# Antibody mutations against a DUF2188 domain-containing protein

The target is a DUF2188 domain-containing protein from Marinicauda pacifica.

Target sequence: MAQATARFVSPREDGSWDNKAANASRASSVHETQADAVEAAKTTLRNQGGGELSIQASNGQVREKVSVPGKQHARVLNQ

Starting antibody Fv, numbered sequentially along each chain: VH: QVQLQQWGAGLLKPSETLSLTCGVYGESVKNYYWSWVRQPPGKRLEWIGEILHRRRPDYHPSLKSRVTISLDMSKNQFSLNLTSVTAADTAVYFCARLDQDGDTSGAPWGQGTLVTVSS VL: DIQMTQSPSFVSASVGDRVTITCRASQGIGNNLAWYQQKPGKAPKLVIYAASNLQSGVPSRFSGSGSGTEFTLTISSLQPEDFATYYCQHGSNYASFGQGTKLEIK

Predicted complex (target, then binder):
């Protein structure tokens, strides 16, 4: 079974926030606020079948980890 | 779903400036890296450079002295200027969002513009 | 500067064949490697990202593997629509594309 995708929301020196895959050399997107970066990261993880989001504080330490479920689809209709 | 559409003049004389614009639809330009890539006839894809809002653009070292990439936030567009063109600059030019790290939004590319520099 | 070298430059194959294309980086790039498919007159289309992850909407017969300096793209059972040129690309400080592998029908 493939490992769930991991993403980080990380601060930059200019006060913006990265949405970045765990092993990436550069961000997928950059946002003015942590909240916007978190929403972008959650959207990416939902589309990729879910995964773990690590949210860093302004000092760079991981403050929160969130398990993001994948997109729900036709399963509801089959129940 | 993000879509890119590009435009600009496709026929230039030597020494002129190539100018292309890429419109971004379905997403704001301000949050992502936006790239220009070109492909000379029969040759490999060649990365020209990229821009991220609030950051200095990055350019391929071989083109750095002649290239400018800009964002227009009000129109949600980004652009390419390449000065002092020669026949070696003849290529199909693409705008793109290059995302190798797991973004599933489709890694959109523009339709391409053939730019021919006449002799 | 990281050089990307693809092999082979050309593949002649039949529908149903298994095809493997290799990409070598001059320096270690972890898994920061993408594969693109390009048909004549069209923009490239992402097939594989992060070395081994299948892009949404790409058939499961495509797969990628590798890390560090050596990577492969495999098509398990070639279909008529798979005849195209394939490029690898690393996503370090600036993008760099391999020279391409043209896959032709035999």
């Amino acid at each position: 079974m493939a490992q769930a995708t991991a993403r980080f929301v990380s601060p930059r020196e200019d006060g913006s926030w990265d949405n970045k895959a765990a092993n990436a050399s550069r961000a997928s997107s950059v946002h003015e606020t942590q909240a916007d970066a978190v929403e972008a990261a959650k959207t990416t993880l939902r589309n990729q079948g879910g995964g773990e989001l690590s949210i860093q504080a302004s000092n760079g330490q991981v403050r929160e980890k969130v398990s993001v479920p994948g997109k729900q689809h036709a399963r509801v209709l089959n129940q | 779903q993000v879509q890119l559409q590009q435009w600009g003049a496709g026929l230039l004389k030597p020494s002129e400036t190539l100018s292309l614009t890429c419109g971004v639809y379905g997403e704001s330009v301000k949050n992502y890296y936006w790239s220009w890539v070109r492909q000379p006839p029969g040759k490999r894809l060649e990365w020209i450079g990229e821009i991220l809002h609030r950051r200095r653009p990055d350019y391929h070292p071989s083109l750095k002295s002649r290239v400018t990439i800009s964002l227009d936030m009000s129109k949600n567009q980004f652009s390419l200027n390449l000065t002092s063109v020669t026949a070696a600059d003849t290529a199909v030019y693409f705008c793109a969002r290059l995302d190798q790290d797991g973004d599933t939004s489709g890694a959109p590319w523009g339709q391409g513009t053939l730019v021919t520099v006449s002799s | 500067d990281i050089q990307m070298t693809q092999s082979p430059s050309f593949v002649s194959a039949s529908v149903g064949d298994r095809v493997t294309i290799t990409c070598r980086a001059s320096q270690g790039i972890g898994n920061n490697l993408a594969w693109y498919q390009q048909k004549p007159g069209k923009a490239p289309k992402l097939v594989i990202y992060a070395a081994s992850n299948l892009q949404s909407g790409v058939p499961s017969r495509f797969s990628g593997s590798g890390s560090g300096t050596e990577f492969t793209l495999t098509i398990s059972s070639l279909q008529p629509e798979d005849f195209a040129t394939y490029y690898c690309q690393h996503g370090s400080n600036y993008a760099s594309f391999g020279q391409g592998t043209k896959l032709e029908i035999k």

All structures and outcomes here are computed rather than measured, so real binding may differ.

## VH Y32→H + L52→F

Q: In the template (the best design so far), Y32 in CDR-H1 rests on target S29, and L52 in CDR-H2 on target V30. What does this pair of mutations do to the interaction?

A: It is predicted to loosen it. VH F52 still meets V30, but VH H32 leaves S29, which may explain the loss.

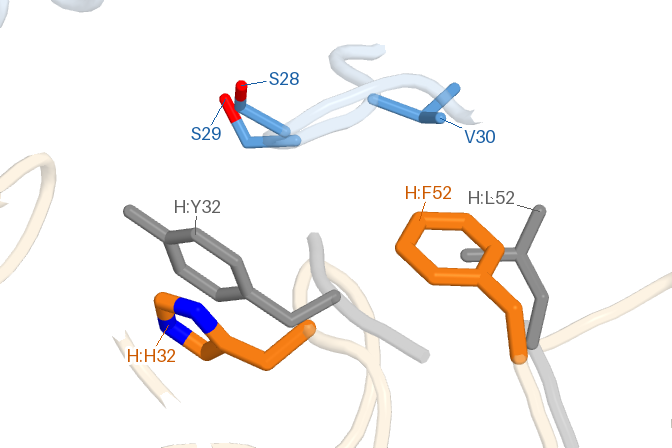
VH Y32→H + L52→F beside target S29 and V30, with old side chains gray, new ones orange and target residues blue. Here and below, any dashes link polar atoms that lie close in one sampled model; the description keeps to bonds found in a majority of the models.

## VH K30→Y + N31→Y + Y33→Q

Q: In CDR-H1, K30 grazes target E32, N31 touches target H31 and hydrogen-bonds backbone to backbone with target V30, and Y33 lies against target R26. Would this candidate bind better or worse?

A: Neither, by prediction. VH Y30 packs against E32, Y31 keeps the old contacts, and Q33 hydrogen-bonds to R26 and the target's A27 backbone. Extra contacts alone earn no promotion.

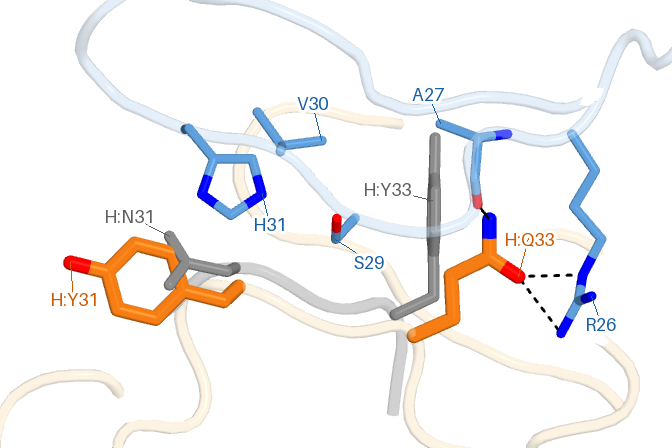
VH N31→Y + Y33→Q near target R26, V30 and H31.

## VH D101→L + D103→Y

Q: In CDR-H3, D101 forms a salt bridge with target R7 and a hydrogen bond with target S28; D103 has no stable partner. Does this candidate bind less well than the template?

A: Yes, far less well in the model, which cannot place it reliably. Leucine can make neither of D101's bonds, a likely cause.

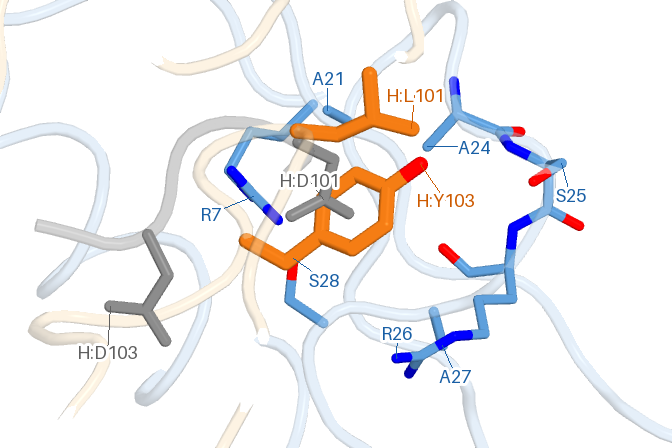
VH D101→L + D103→Y overlaid on the template's pose, near target R7 and S28.

## VH L98→R + D99→E

Q: In CDR-H3, L98 brushes target R26 and D99 has no lasting contact. Is binding now more or less avid?

A: Less avid, as modelled. VH R98 brings positive charge near R26, probably repelling it despite a new salt bridge from VH D58. VH E99 finds no partner.

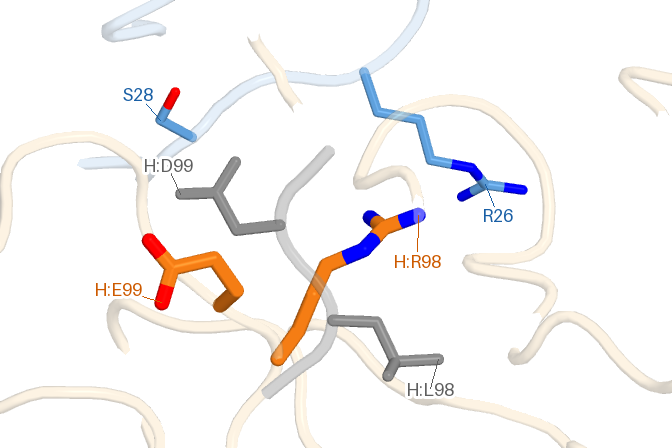
VH L98→R + D99→E near target R26.

## VH N31→L + D101→L

Q: N31 holds target V30 and H31, while D101 holds target R7 and S28. What follows for engagement?

A: Much weaker engagement is predicted, with no dependable binding arrangement. Both D101→L candidates behave this way, pointing to the lost aspartate.

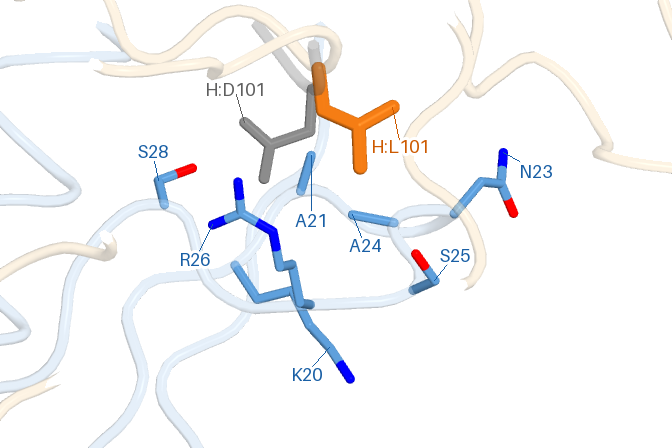
VH D101→L overlaid on the template's pose, near target A21 and S28.

## VH Y32→H + D99→Y + VL Y49→F

Q: VH Y32 touches target S29, VH D99 has no partner, and framework residue VL Y49 skims target Q48. How does this candidate's affinity compare?

A: Its predicted affinity falls far short of the template's. With no trustworthy structure, contacts cannot reveal which mutation matters.

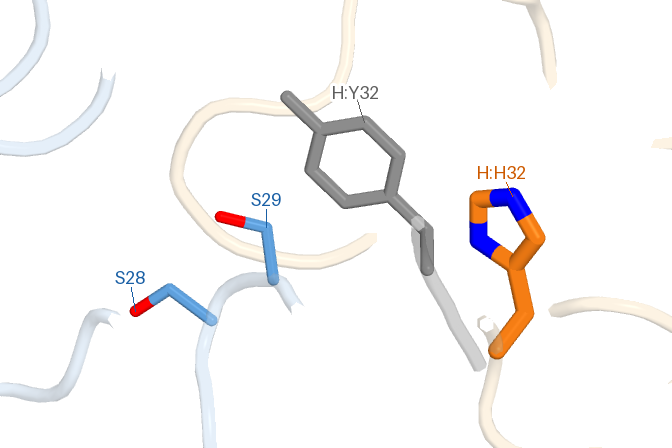
VH Y32→H near target S28 and S29.

## VH N31→H + G102→V + D103→G

Q: N31 meets target V30 and H31; in CDR-H3, G102 grazes target T44 and D103 is unengaged. What happens to the interaction?

A: It loosens in the model. Yet the VH histidine adds hydrogen bonds, V102 reaches target S28, and G103's backbone bonds to target N47. These gains leave the decline unexplained.

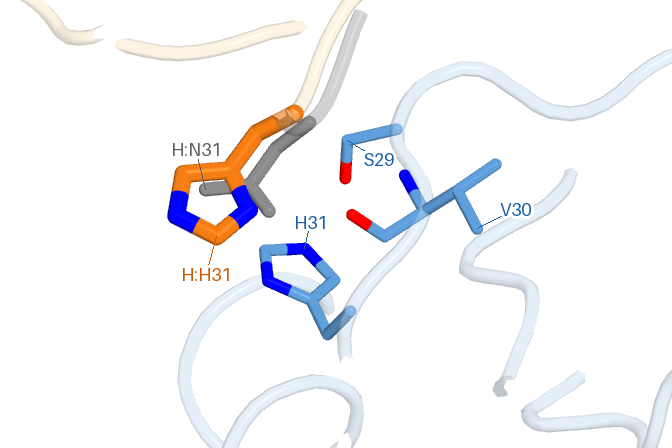
VH N31→H beside target V30 and H31.

## VH D101→Q + G102→Q + VL N32→Y

Q: VH D101 bonds to target R7 and S28, VH G102 brushes target T44, and VL N32 in CDR-L1 lacks a partner. Would binding be better or worse?

A: Worse, the model suggests. VH Q101 meets target A21 and Q48, VH Q102 bonds to T44, and VL Y32 skims target A24 and R26. These apparently cannot replace the R7 salt bridge.

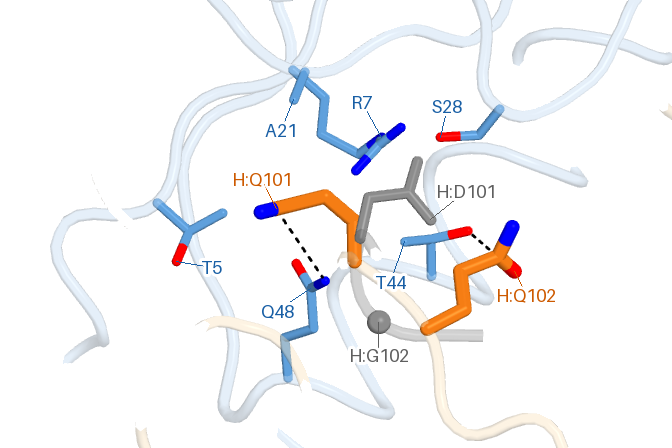
VH D101→Q + G102→Q near target R7, T44 and Q48, with the template overlaid on the new pose.

## VH Q100→Y + VL G30→Y + A95→P

Q: VH Q100 in CDR-H3 grazes target R26; VL G30 in CDR-L1 and A95 in CDR-L3 make no stable contact. Does this candidate bind less well?

A: No, it is predicted to bind better and becomes the template. VL Y30 packs against and hydrogen-bonds to target N23, while VH Y100 and VL P95 only brush R26. VH G102 and VL Y49 also engage target N47. Wider VL contact plausibly helps.

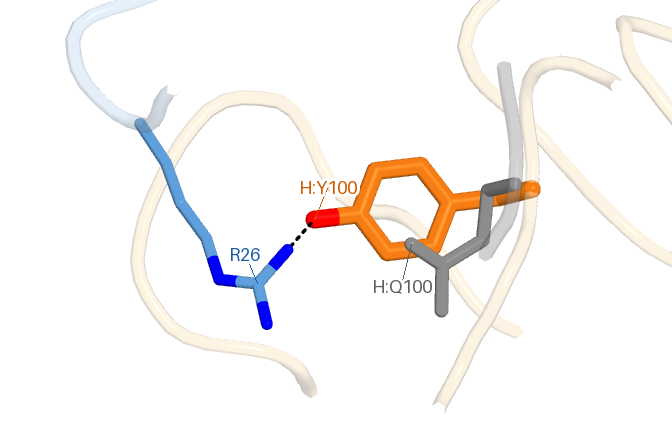
VH Q100→Y near target R26, with the previous template overlaid on the new pose.

## VL N32→F + N93→G

Q: N32 now skims target A21, and N93 in CDR-L3 skims target S25 and R26. Is this candidate's binding more or less avid?

A: More avid, by prediction, so both mutations stay. VL F32 covers target A21, N23 and A24, a largely small-residue patch that should suit a flat ring. VL G93's backbone bonds to S25 as VL S92 lets go.

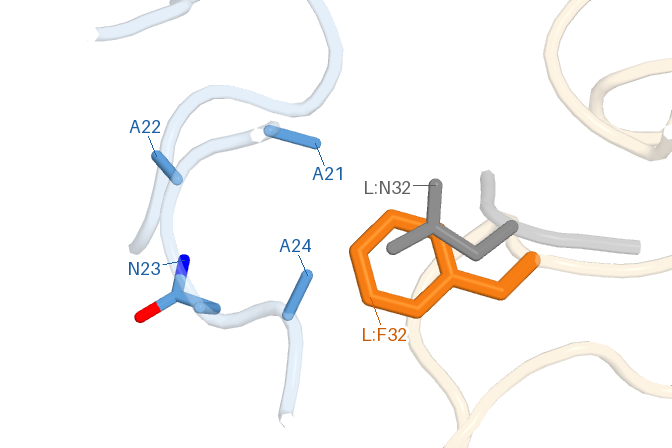
VL N32→F against target A21, N23 and A24.

## VL Y30→G + G93→S

Q: Y30 rests on target N23, and G93 bonds to target S25. What is the consequence for engagement?

A: Far weaker engagement is expected. VL G30 and F32 both lose N23, and S93 merely grazes S25. VH Y100 gains a hold on target R26, apparently too little to compensate.

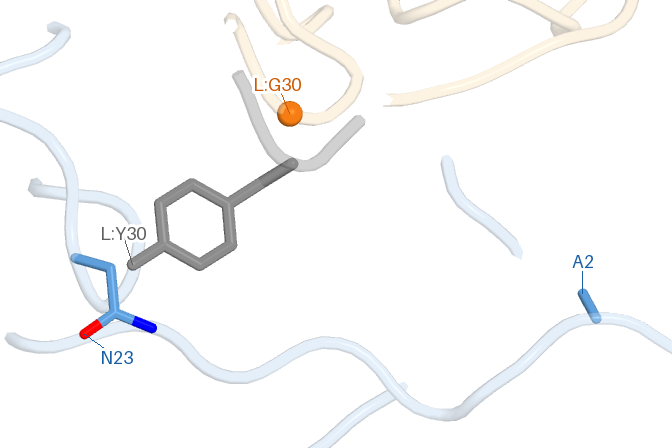
VL Y30→G near target N23.

## VH R55→E + D103→L

Q: R55 in CDR-H2 presses against the like-charged target R12, and D103 brushes target T44 and N47. How does affinity compare with the template's?

A: The candidate is predicted to outperform it and takes its place. VH E55 forms a salt bridge with R12, presumably turning repulsion into attraction. VH L103 settles on target S28, and VL N53 reaches target Q48.

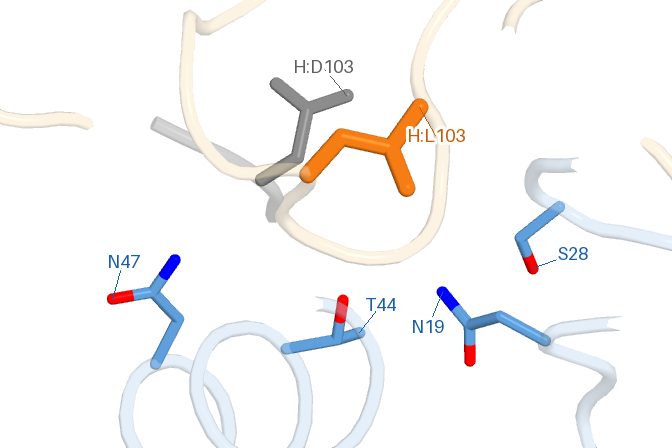
VH D103→L among target S28, T44 and N47.

## VH L103→D + VL Y30→G

Q: VH L103 touches target S28, and VL Y30 touches target N23. What does reverting both do to the interaction?

A: The modelled interaction loosens. Both contacts vanish, though VH D103's backbone bonds to target N47. This second decline involving VL Y30→G suggests the ring matters.

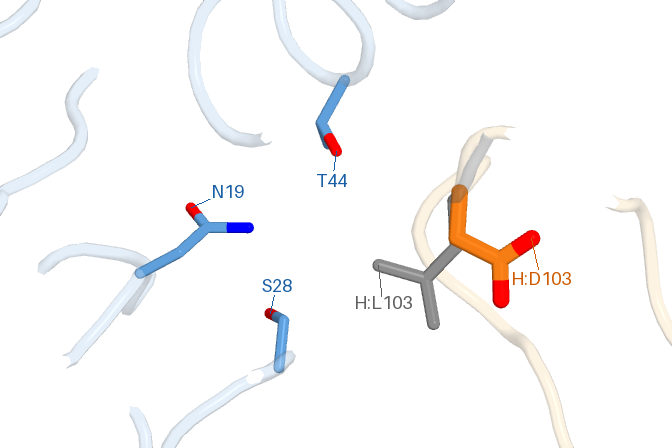
VH L103→D near target S28 and T44.

## VH N31→S + L52→G + VL Y49→F

Q: VH N31 meets target V30 and H31, VH L52 meets target V30, and VL Y49 packs against and hydrogen-bonds to target N47. Would binding be better or worse?

A: It is expected to be similar, and the template stays. VH S31 keeps the backbone bond, and VL F49 keeps only the packing. VH G52 loses V30, but VH Y33 reaches it, perhaps compensating.

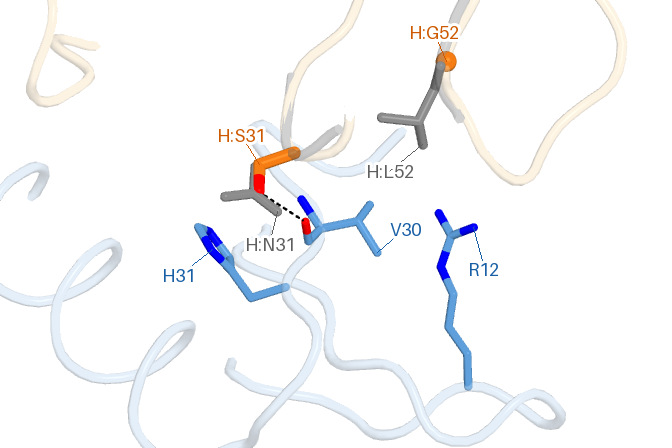
VH N31→S + L52→G near target V30 and H31.

## VH N31→K + Y100→L

Q: N31 contacts target V30 and H31, while Y100 grazes target R26. Does this candidate bind less well?

A: No, about as well in the model, leaving the template unchanged. VH K31 retains only the backbone bond and L100 has no stable contact, so neither old side chain seems essential.

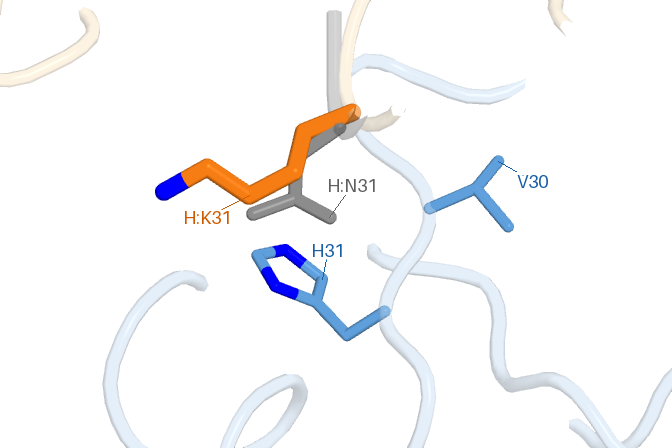
VH N31→K beside target V30 and H31.

## VH Y32→F + L52→F

Q: Y32 lies on target S29 and L52 on target V30. Is binding more or less avid with two phenylalanines?

A: Less avid, according to the prediction. Both contacts persist, so they offer no explanation. Each L52→F candidate also changes VH Y32, leaving the cause unresolved.

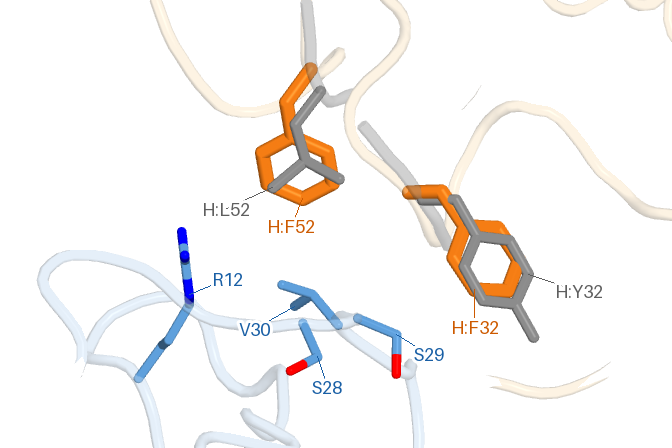
VH Y32→F + L52→F beside target S29 and V30.

## VH N31→D + L52→V + R54→L

Q: N31 and L52 meet target V30, and R54 in CDR-H2 forms a salt bridge with target D14. How does engagement respond?

A: Little change is predicted, so the template stands. VH D31 bonds to target H31, and V52 keeps V30. L54 loses the salt bridge, possibly offset by VH Y33 spreading over target A27, S28 and V30.

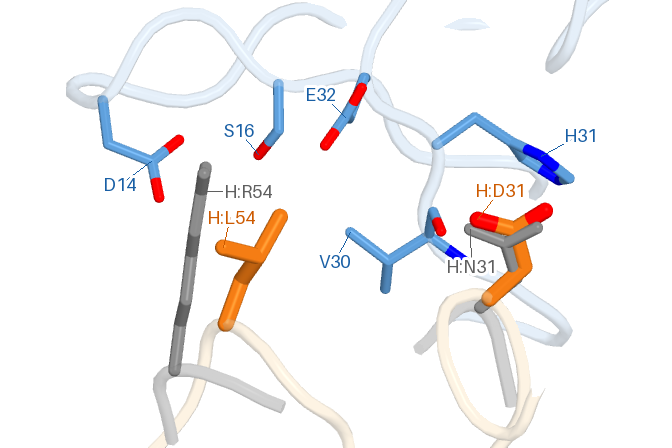
VH N31→D + R54→L near target D14, V30 and H31.

## VH N31→W + G102→L

Q: N31 touches target V30 and H31, and G102's backbone bonds to target N47. How does this candidate's affinity compare?

A: Its computed affinity falls short. VH W31 extends to target E32, but L102 loses N47. Every candidate replacing G102 declines, hinting that the loop needs glycine's flexibility, though none isolates it.

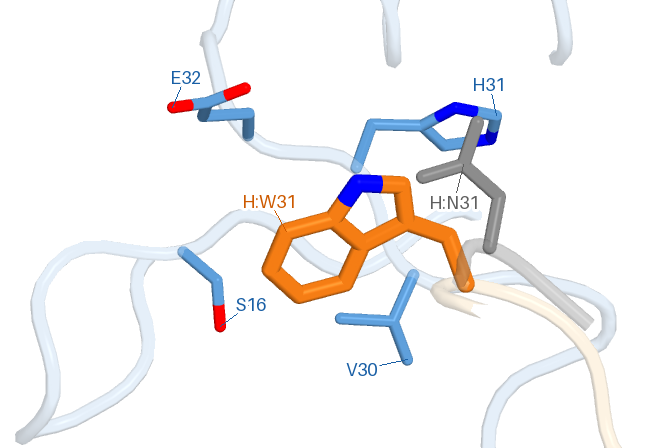
VH N31→W beside target V30, H31 and E32.

## What this target wants

The best design carries VH R55→E + Q100→Y + D103→L and VL G30→Y + N32→F + N93→G + A95→P. It is predicted to bind far better than the start.

Final sequence: VH: QVQLQQWGAGLLKPSETLSLTCGVYGESVKNYYWSWVRQPPGKRLEWIGEILHRERPDYHPSLKSRVTISLDMSKNQFSLNLTSVTAADTAVYFCARLDYDGLTSGAPWGQGTLVTVSS VL: DIQMTQSPSFVSASVGDRVTITCRASQGIYNFLAWYQQKPGKAPKLVIYAASNLQSGVPSRFSGSGSGTEFTLTISSLQPEDFATYYCQHGSGYPSFGQGTKLEIK

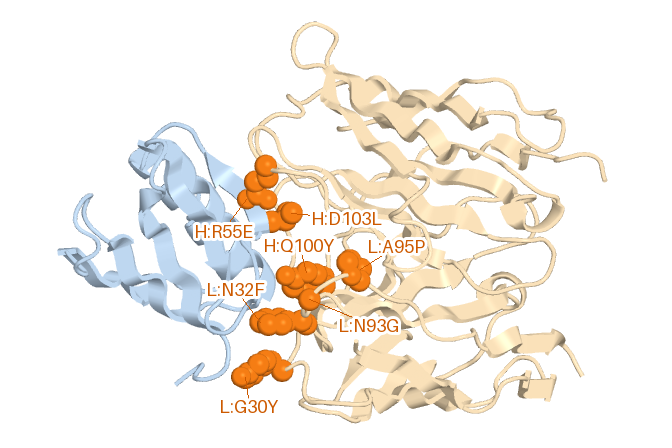
The final complex, with the target pale blue, the binder pale orange and changed side chains as orange spheres.

The predictions favor acidic partners for the target's arginines: VH D101 for R7, E55 for R12 and E50 for R26. They also favor aromatic rings at VL 30 and 32 over the target's A21–A24 loop, leucine at VH 103 against target S28, and glycines at VH 102 and VL 93, whose backbones bond to target N47 and S25. VH 31 accepts varied side chains while keeping its backbone bond to target V30.

The predictions disfavor removing VH D101's charge, placing positive charge near target R12 or R26, and dropping VL Y30. Replacing VH Y32 or G102, or enlarging VH L52, also looks unfavorable. Because mutations come in groups, each preference remains an inference.